Q: The target is a hemerythrin-like domain-containing protein from Dactylosporangium: MFTSSAHLALPAAADLPGLLAGQQQRIEWQFQRTLAAAGEDRHAAFGELAWLIAVHESLEEEIVHPITRHLEPAEHLAEQLLDEERRISDALEDAARVDAAAGLGGTDGLIVLHGMLTAHIRREAREEFPRLRAAVAAGELQDLGDVARAAQARVTAESPARPGVPDAALVIRDVLRPTSHEVSL

The starting design is a 63-residue minibinder: DDDDDDDDDDDAFNGLFSPETRAKYRALLGAIREAMANGEASSETFDILISAFLEVYHERLRR

The two are predicted to dock like this:
């Protein structure tokens, strides 16, 4: 992501909560496309949906929730959000297995996933993001937004052709997690 | 009395980081921004920069 020579204001200059909110809107849009599609078009739309959810959750887990846990001595909110994300991940993996085996012919799993994700997203917007904005300097939220955007760009460049829930999540976590814990190196 | 306000940048994280950690943070962030501007998002060097930035950032939060 770089500024065009037209010198326009950057929409991608959103800070960390703004970036996450934009991802949430993109996920909702992609969810509607997946529900509306059928056959191979639904399979392709679901792959993109799974990718968007995996990116969003990985950024939350590696960047956002650690801040929330630090800022809230009880650590209750961050742990609750992580539990919700684990259940969303499980539901997403279940849907991916059905899609791979026989395609998502029915929408029951997608509807369950959508309900879980919608409730989770609303909770982040109502409870977590305001806490971040109140406690973290605006410039640092911009910096963290730039890092999150960089991580997303890296994963997009690595796996643009074959997104899948396991593959996308693994690539994102490799980018967002240090790899220095490998043996002897 | 120029010792006023010249050091305000050291608490931009509202007490999350020391000045030394902030200096590393800024250097890594600058390198990440430059790599993004150069279209280097697909390189292993980019992974190293992001991982290093997050390690610096997360080290403070592990307390």
């Amino acid at each position: 992501m770089f500024t065009s020579s037209a010198h326009l204001a950057l929409p991608a200059a959103a800070d960390l909560p703004g970036l996450l909110a934009g991802q949430q809107q993109r996920i909702e849009w992609q969810f509607q496309r997946t529900l509306a599609a059928a056959g191979e078009d639904r399979h392709a739309a679901f792959g993109e949906l799974a990718w968007l959810i995996a990116v969003h959750e990985s950024l939350e887990e590696e960047i956002v929730h650690p801040i929330t846990r630090h800022l809230e001595p009880a650590e209750h909110l961050a742990e609750q959000l992580l539990d919700e994300e684990r259940r969303i991940s499980d539901a997403l993996e279940d849907a991916a297995r059905v899609d791979a085996a026989a395609g998502l012919g029915g929408t029951d799993g997608l509807i369950v996933l959508h309900g879980m994700l919608t409730a989770h997203i609303r909770r982040e917007a109502r409870e977590e993001f305001p806490r971040l904005r109140a406690a973290v300097a605006a410039g640092e939220l911009q910096d963290l937004g730039d890092v999150a955007r960089a991580a997303q760009a890296r994963v997009t460049a690595e796996s643009p052709a074959r997104p899948g829930v396991p593959d996308a999540a693994l690539v994102i976590r490799d980018v967002l997690r240090p790899t220095s814990h490998e043996v002897s190196l | 009395d120029d010792d006023d306000d010249d050091d305000d940048d050291d608490d931009a994280f509202n007490g999350l980081f020391s000045p030394e950690t902030r200096a590393k943070y800024r250097a890594l962030l600058g390198a990440i921004r430059e790599a993004m501007a150069n279209g280097e998002a697909s390189s292993e060097t980019f992974d190293i920069l992001i991982s290093a930035f997050l390690e610096v950032y997360h080290e403070r939060l592990r307390r």

What is the site like?

A: It is mostly helical. Target residues I63, P66, I67, L144, V147, A150, A151 and L176 form a nonpolar surface, accompanied by acidic E140, D143 and D146 and basic R154 and R177. All structures and binding effects here are computed rather than measured.

Q: Is the binder swap M36I a gain, a loss or neutral for binding?

A: A large predicted loss. In the binder's second helix, M36 rests against target A150 and A153; with isoleucine, the binder cannot be placed reliably. A shorter, branched side chain may fail to reach these small alanines as flexible methionine does. The starting sequence remains the working design.

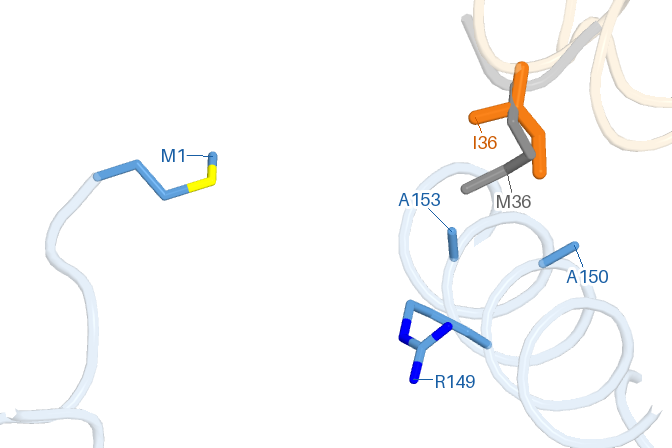
M36I near target M1, R149, A150 and A153, with the old side chain gray, the new one orange and target residues blue. Only one of the repeated predictions is pictured each time, with dashes for its possible hydrogen bonds; the text goes by what most predictions agree on, which may be fewer bonds.

Q: Should I expect D9E to leave binding intact, or change it?

A: Expect it to stay about the same. Neither acid makes a lasting target contact from this binder loop, so the extra length probably matters little. The swap is not kept.

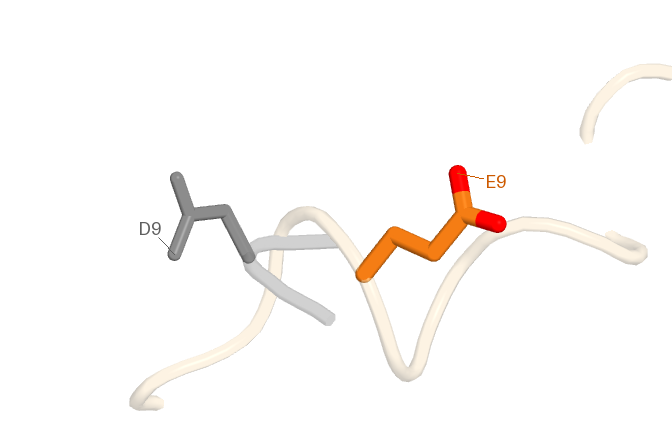
D9E, with the old binder laid onto the new pose and no target residue close enough to draw.

Q: Good or bad for binding: L54Y?

A: Very bad, by prediction. L54, in the binder's third helix, nestles against target I63 and L176, while the tyrosine design has no dependable placement. Tyrosine's polar hydroxyl may be unwelcome among these nonpolar neighbours. Leucine stays.

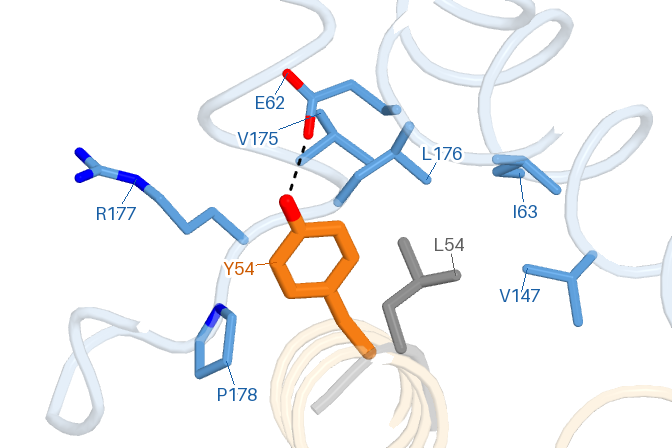
L54Y among target I63, V147, L176 and P178.

Q: How would you label R33F: gain, loss or neutral?

A: A large computed loss. Binder R33, in the second helix, forms salt bridges with target D143 and D146. Phenylalanine cannot pair with those acids, which plausibly explains why the binder's position becomes uncertain. The swap is dropped.

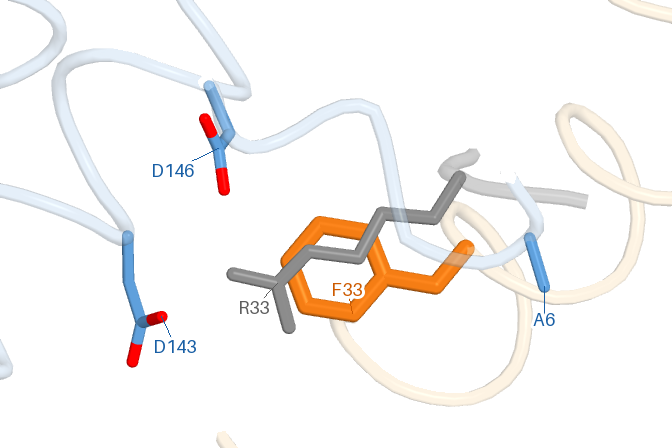
R33F beside target A6, D143 and D146.

Q: Does A12K leave binding intact, or change it?

A: It is predicted to leave it intact. In the binder's first helix, A12 only grazes target A137 and E140, and lysine just brushes A137. Binder H58 picks up contact with target P66, without evident benefit. The working design is unchanged.

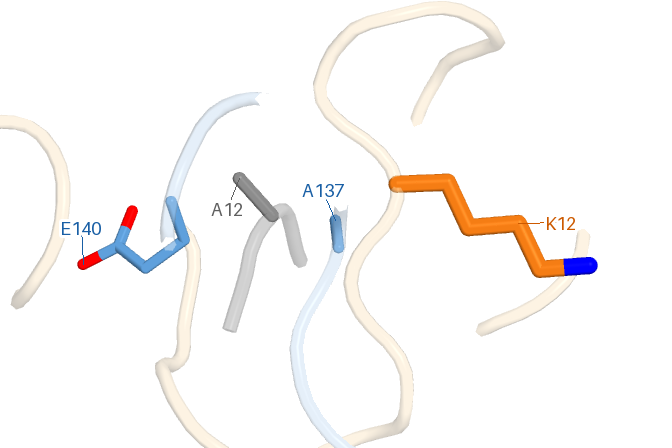
A12K near target A137 and E140.

Q: Good or bad: L16Y, D47F, I50M and F53H together?

A: Very bad in the prediction. Binder L16 has no consistent partner, but in the third helix D47 forms a salt bridge with target R154, I50 covers target A150 and A151, and F53 meets target L144 and V147. The new design yields no trustworthy complex and is discarded. Disturbed nonpolar packing is a possible cause, though no single swap can be blamed.

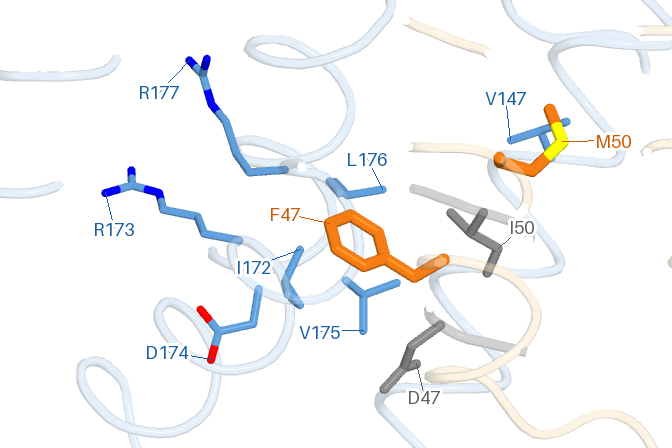
D47F and I50M, with the variant laid onto the earlier design's pose, near target V147 and I172 through R177.

Q: Gain, loss or neutral for D47K?

A: A large predicted gain. Binder D47 lies against target R154 and forms a salt bridge with it; lysine keeps the contact but loses the bridge. These contacts do not explain the improvement, particularly as two positive charges now sit together. The K47 sequence becomes the working design.

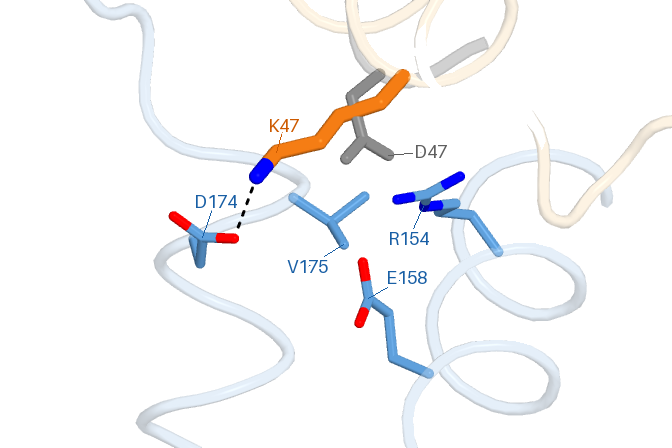
D47K with target R154, E158, D174 and V175.

Q: Should I expect F46I, S51D, F53A and L54V together to change binding?

A: Expect a change, much for the worse. Along the binder's third helix, F46 contacts target A150 and R154, S51 skims target R177, F53 meets target L144 and V147, and L54 touches target I63. After the swaps, no reliable arrangement emerges. Shrinking three nonpolar side chains probably removes needed packing, though the added acid may contribute. None is kept.

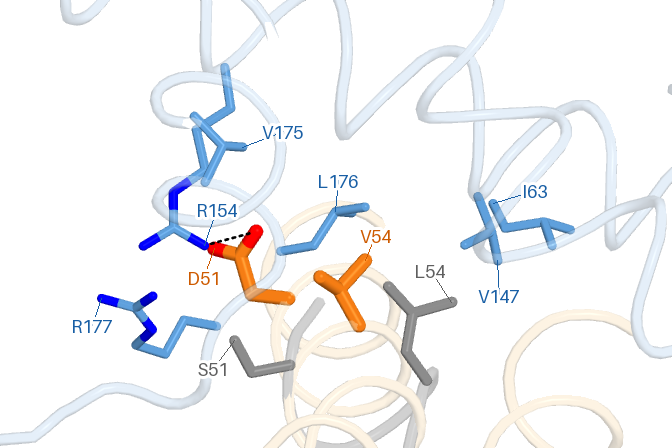
L54V and S51D near target I63, V147, L176 and R177.

Q: Good or bad for binding: S42G, I50L, L54F and R62F?

A: Good, as modelled. In the binder's loop, S42 scarcely reaches target A157, whereas G42 makes a backbone hydrogen bond to target R154. L50 keeps isoleucine's contacts with target A150 and A151 and adds R154. F54 extends beyond target I63 to V147, A151, L176 and P178. F62 meets target I67 and H70, where arginine has no regular partner. Binder L16 also gains contact with target E140.

Broader nonpolar coverage may be the reason, but the credit belongs to the set. All four enter the working design.

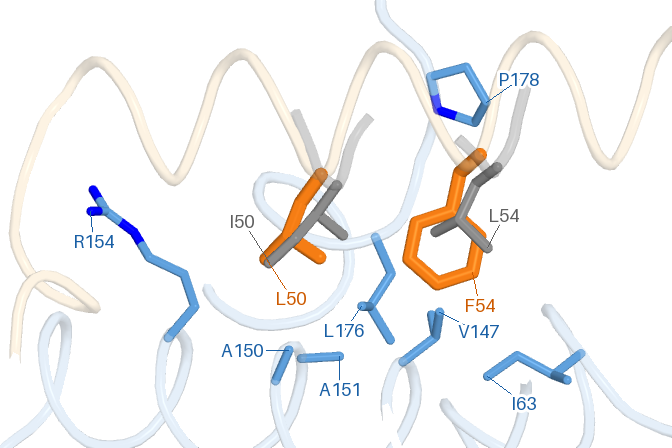
L54F and I50L among target I63, V147, A150, A151, R154 and L176.

Q: Which label fits Y57W: gain, loss or neutral?

A: A predicted loss. Y57, in the binder's third helix, lies against target I63 and L144 and hydrogen-bonds to the I63 backbone. Tryptophan touches target I67 and L144 but loses that bond. Binder L61 and F62 also lose target I67, and binder L16 loses target E140. The bulkier ring may fit poorly while sacrificing a polar anchor. Tyrosine stays.

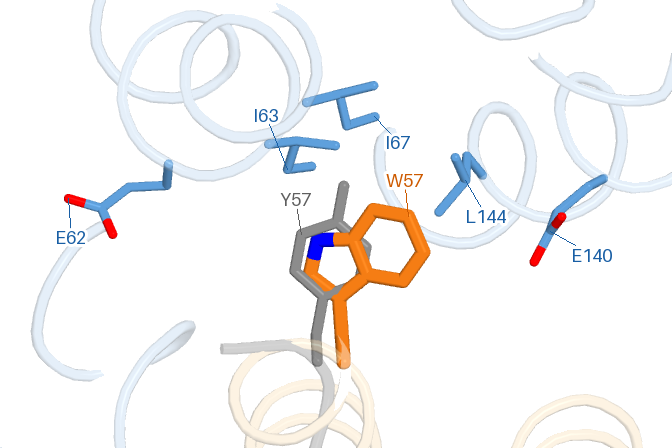
Y57W near target E62, I63, I67 and L144.

Q: Will F53W leave binding intact, or change it?

A: It is predicted to change it for the better. In the working design, F53 contacts only target V147, while tryptophan spans L144 and V147. The binder shifts: its D11 settles against target V136 and A137 and hydrogen-bonds to the A137 backbone. Meanwhile binder L16, Y25 and L61 lose contact with target E140, D143 and I67, respectively. The larger ring may fill this nonpolar patch better, though the shift could also contribute. W53 joins the working design.

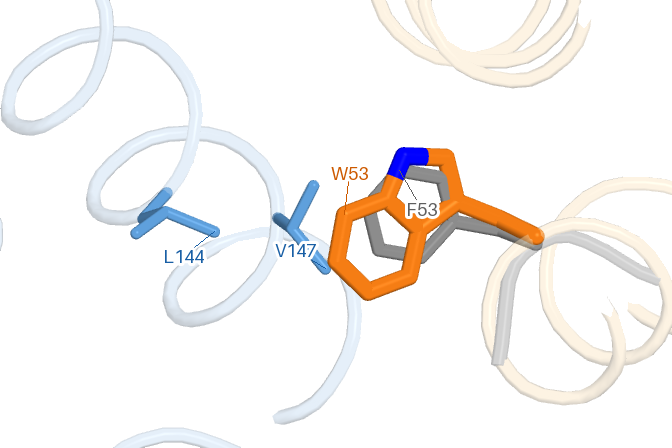
F53W beside target L144 and V147.

Q: Is A41P good or bad for binding?

A: Bad, in the computed result. Either residue in this binder loop touches target A153 and makes a backbone hydrogen bond to target R154. Elsewhere, binder D11 loses its hold on target V136 and A137, although binder H58 gains target R177, and binder L61 and F62 gain target I67. Proline's rigidity may alter how the binder sits. Alanine stays.

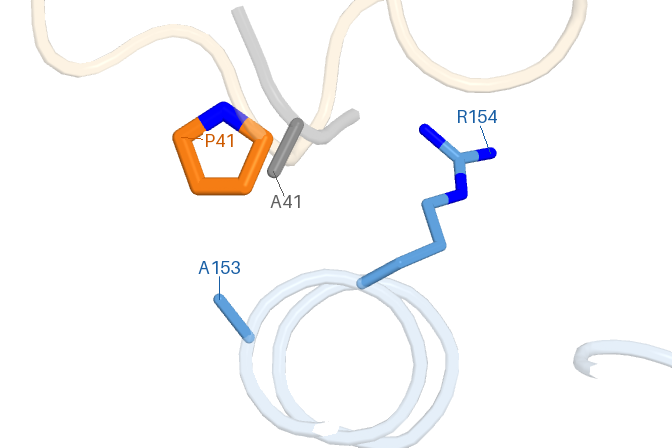
A41P beside target A153 and R154.

Q: Gain, loss or neutral: L16K, F46Y, L50V and F62L?

A: A large predicted loss. Binder L16 contacts target H70, and binder F62 target P66. F46 and L50 both lean on target A150 and R154, with L50 also reaching A151 and L176. The altered binder finds no convincing position. Added polarity and smaller side chains could both hurt, and their effects cannot be separated. The working design stands.

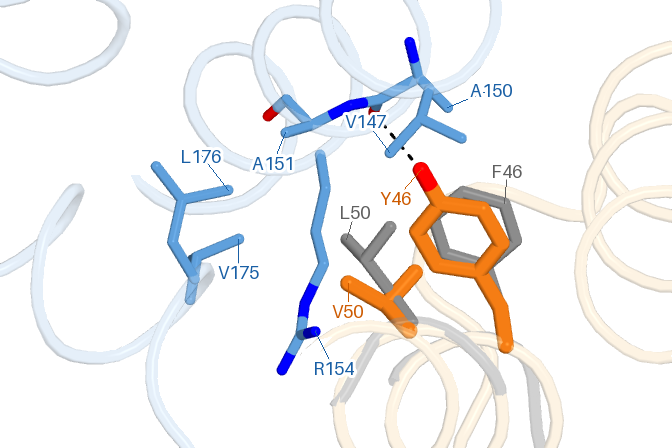
L50V and F46Y near target A150, A151, R154 and L176.

Q: Should I expect R26K to preserve binding, or change it?

A: Expect it to be roughly preserved. Binder R26, in the second helix, forms a salt bridge with target E140; lysine pairs with both E140 and D143. Either positive side chain seems adequate, and arginine is retained.

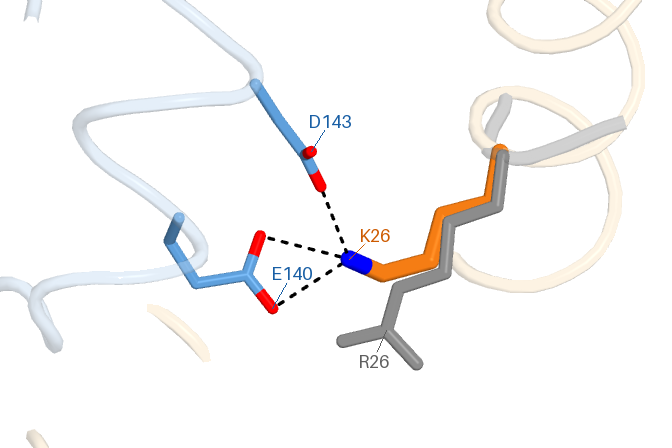
R26K with target E140 and D143.

Q: Good or bad for binding: A23R?

A: Neither, by prediction. This position in the binder's second helix has no persistent target contact as alanine or arginine, which probably explains the indifference. The swap is not adopted.

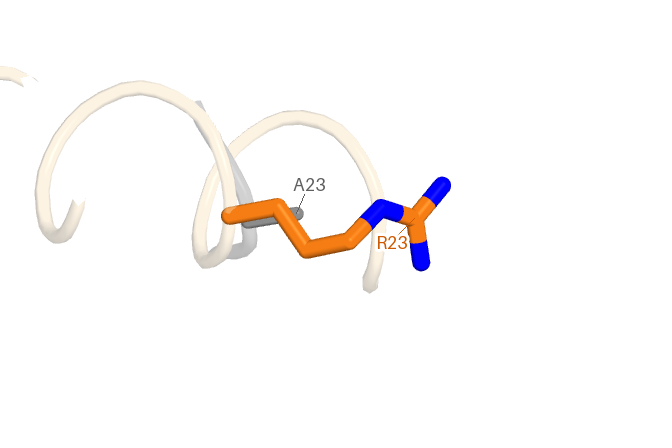
A23R, with no target residue close enough to draw.

Q: Which design is best overall?

A: The one carrying S42G, D47K, I50L, F53W, L54F and R62F. It is predicted to bind far better than the start, with a confidently modelled interface: DDDDDDDDDDDAFNGLFSPETRAKYRALLGAIREAMANGEAGSETFKILLSAWFEVYHERLFR

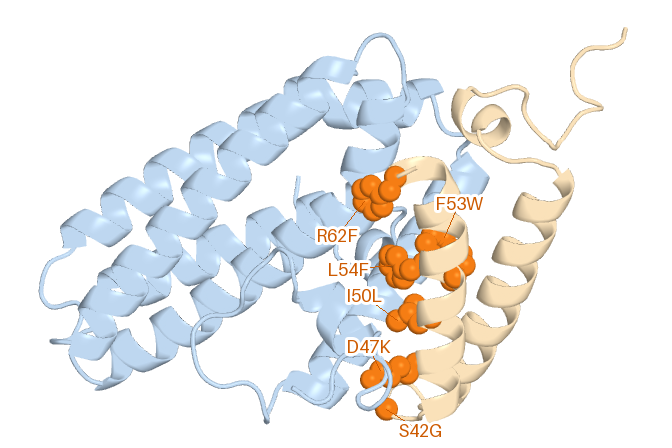
The whole final complex, with the target pale blue, the binder pale orange and side chains that differ from the start as orange spheres.

Q: What does this target want from a binder?

A: The predictions favor a broad nonpolar face on the binder's third helix: F46 and L50 over target A150 and R154, W53 over target L144 and V147, and F54 between target I63 and L176. Support for F46, L50 and F54, as for G42 and F62, comes only from combined swaps and their contacts. Flexible M36 extends that face from the second helix.

Around it, they favor binder R33 against target D143 and D146, and binder Y57 bonded to the target's backbone. They also strongly prefer lysine to aspartate at binder position 47. In the final design it touches target L176 and hydrogen-bonds to the R177 backbone, which may offset the like charge of target R154.

The predictions argue against isoleucine at binder position 36, phenylalanine at 33, proline at 41, tyrosine at 54 and tryptophan at 57, and against making several side chains of the nonpolar face smaller or more polar at once.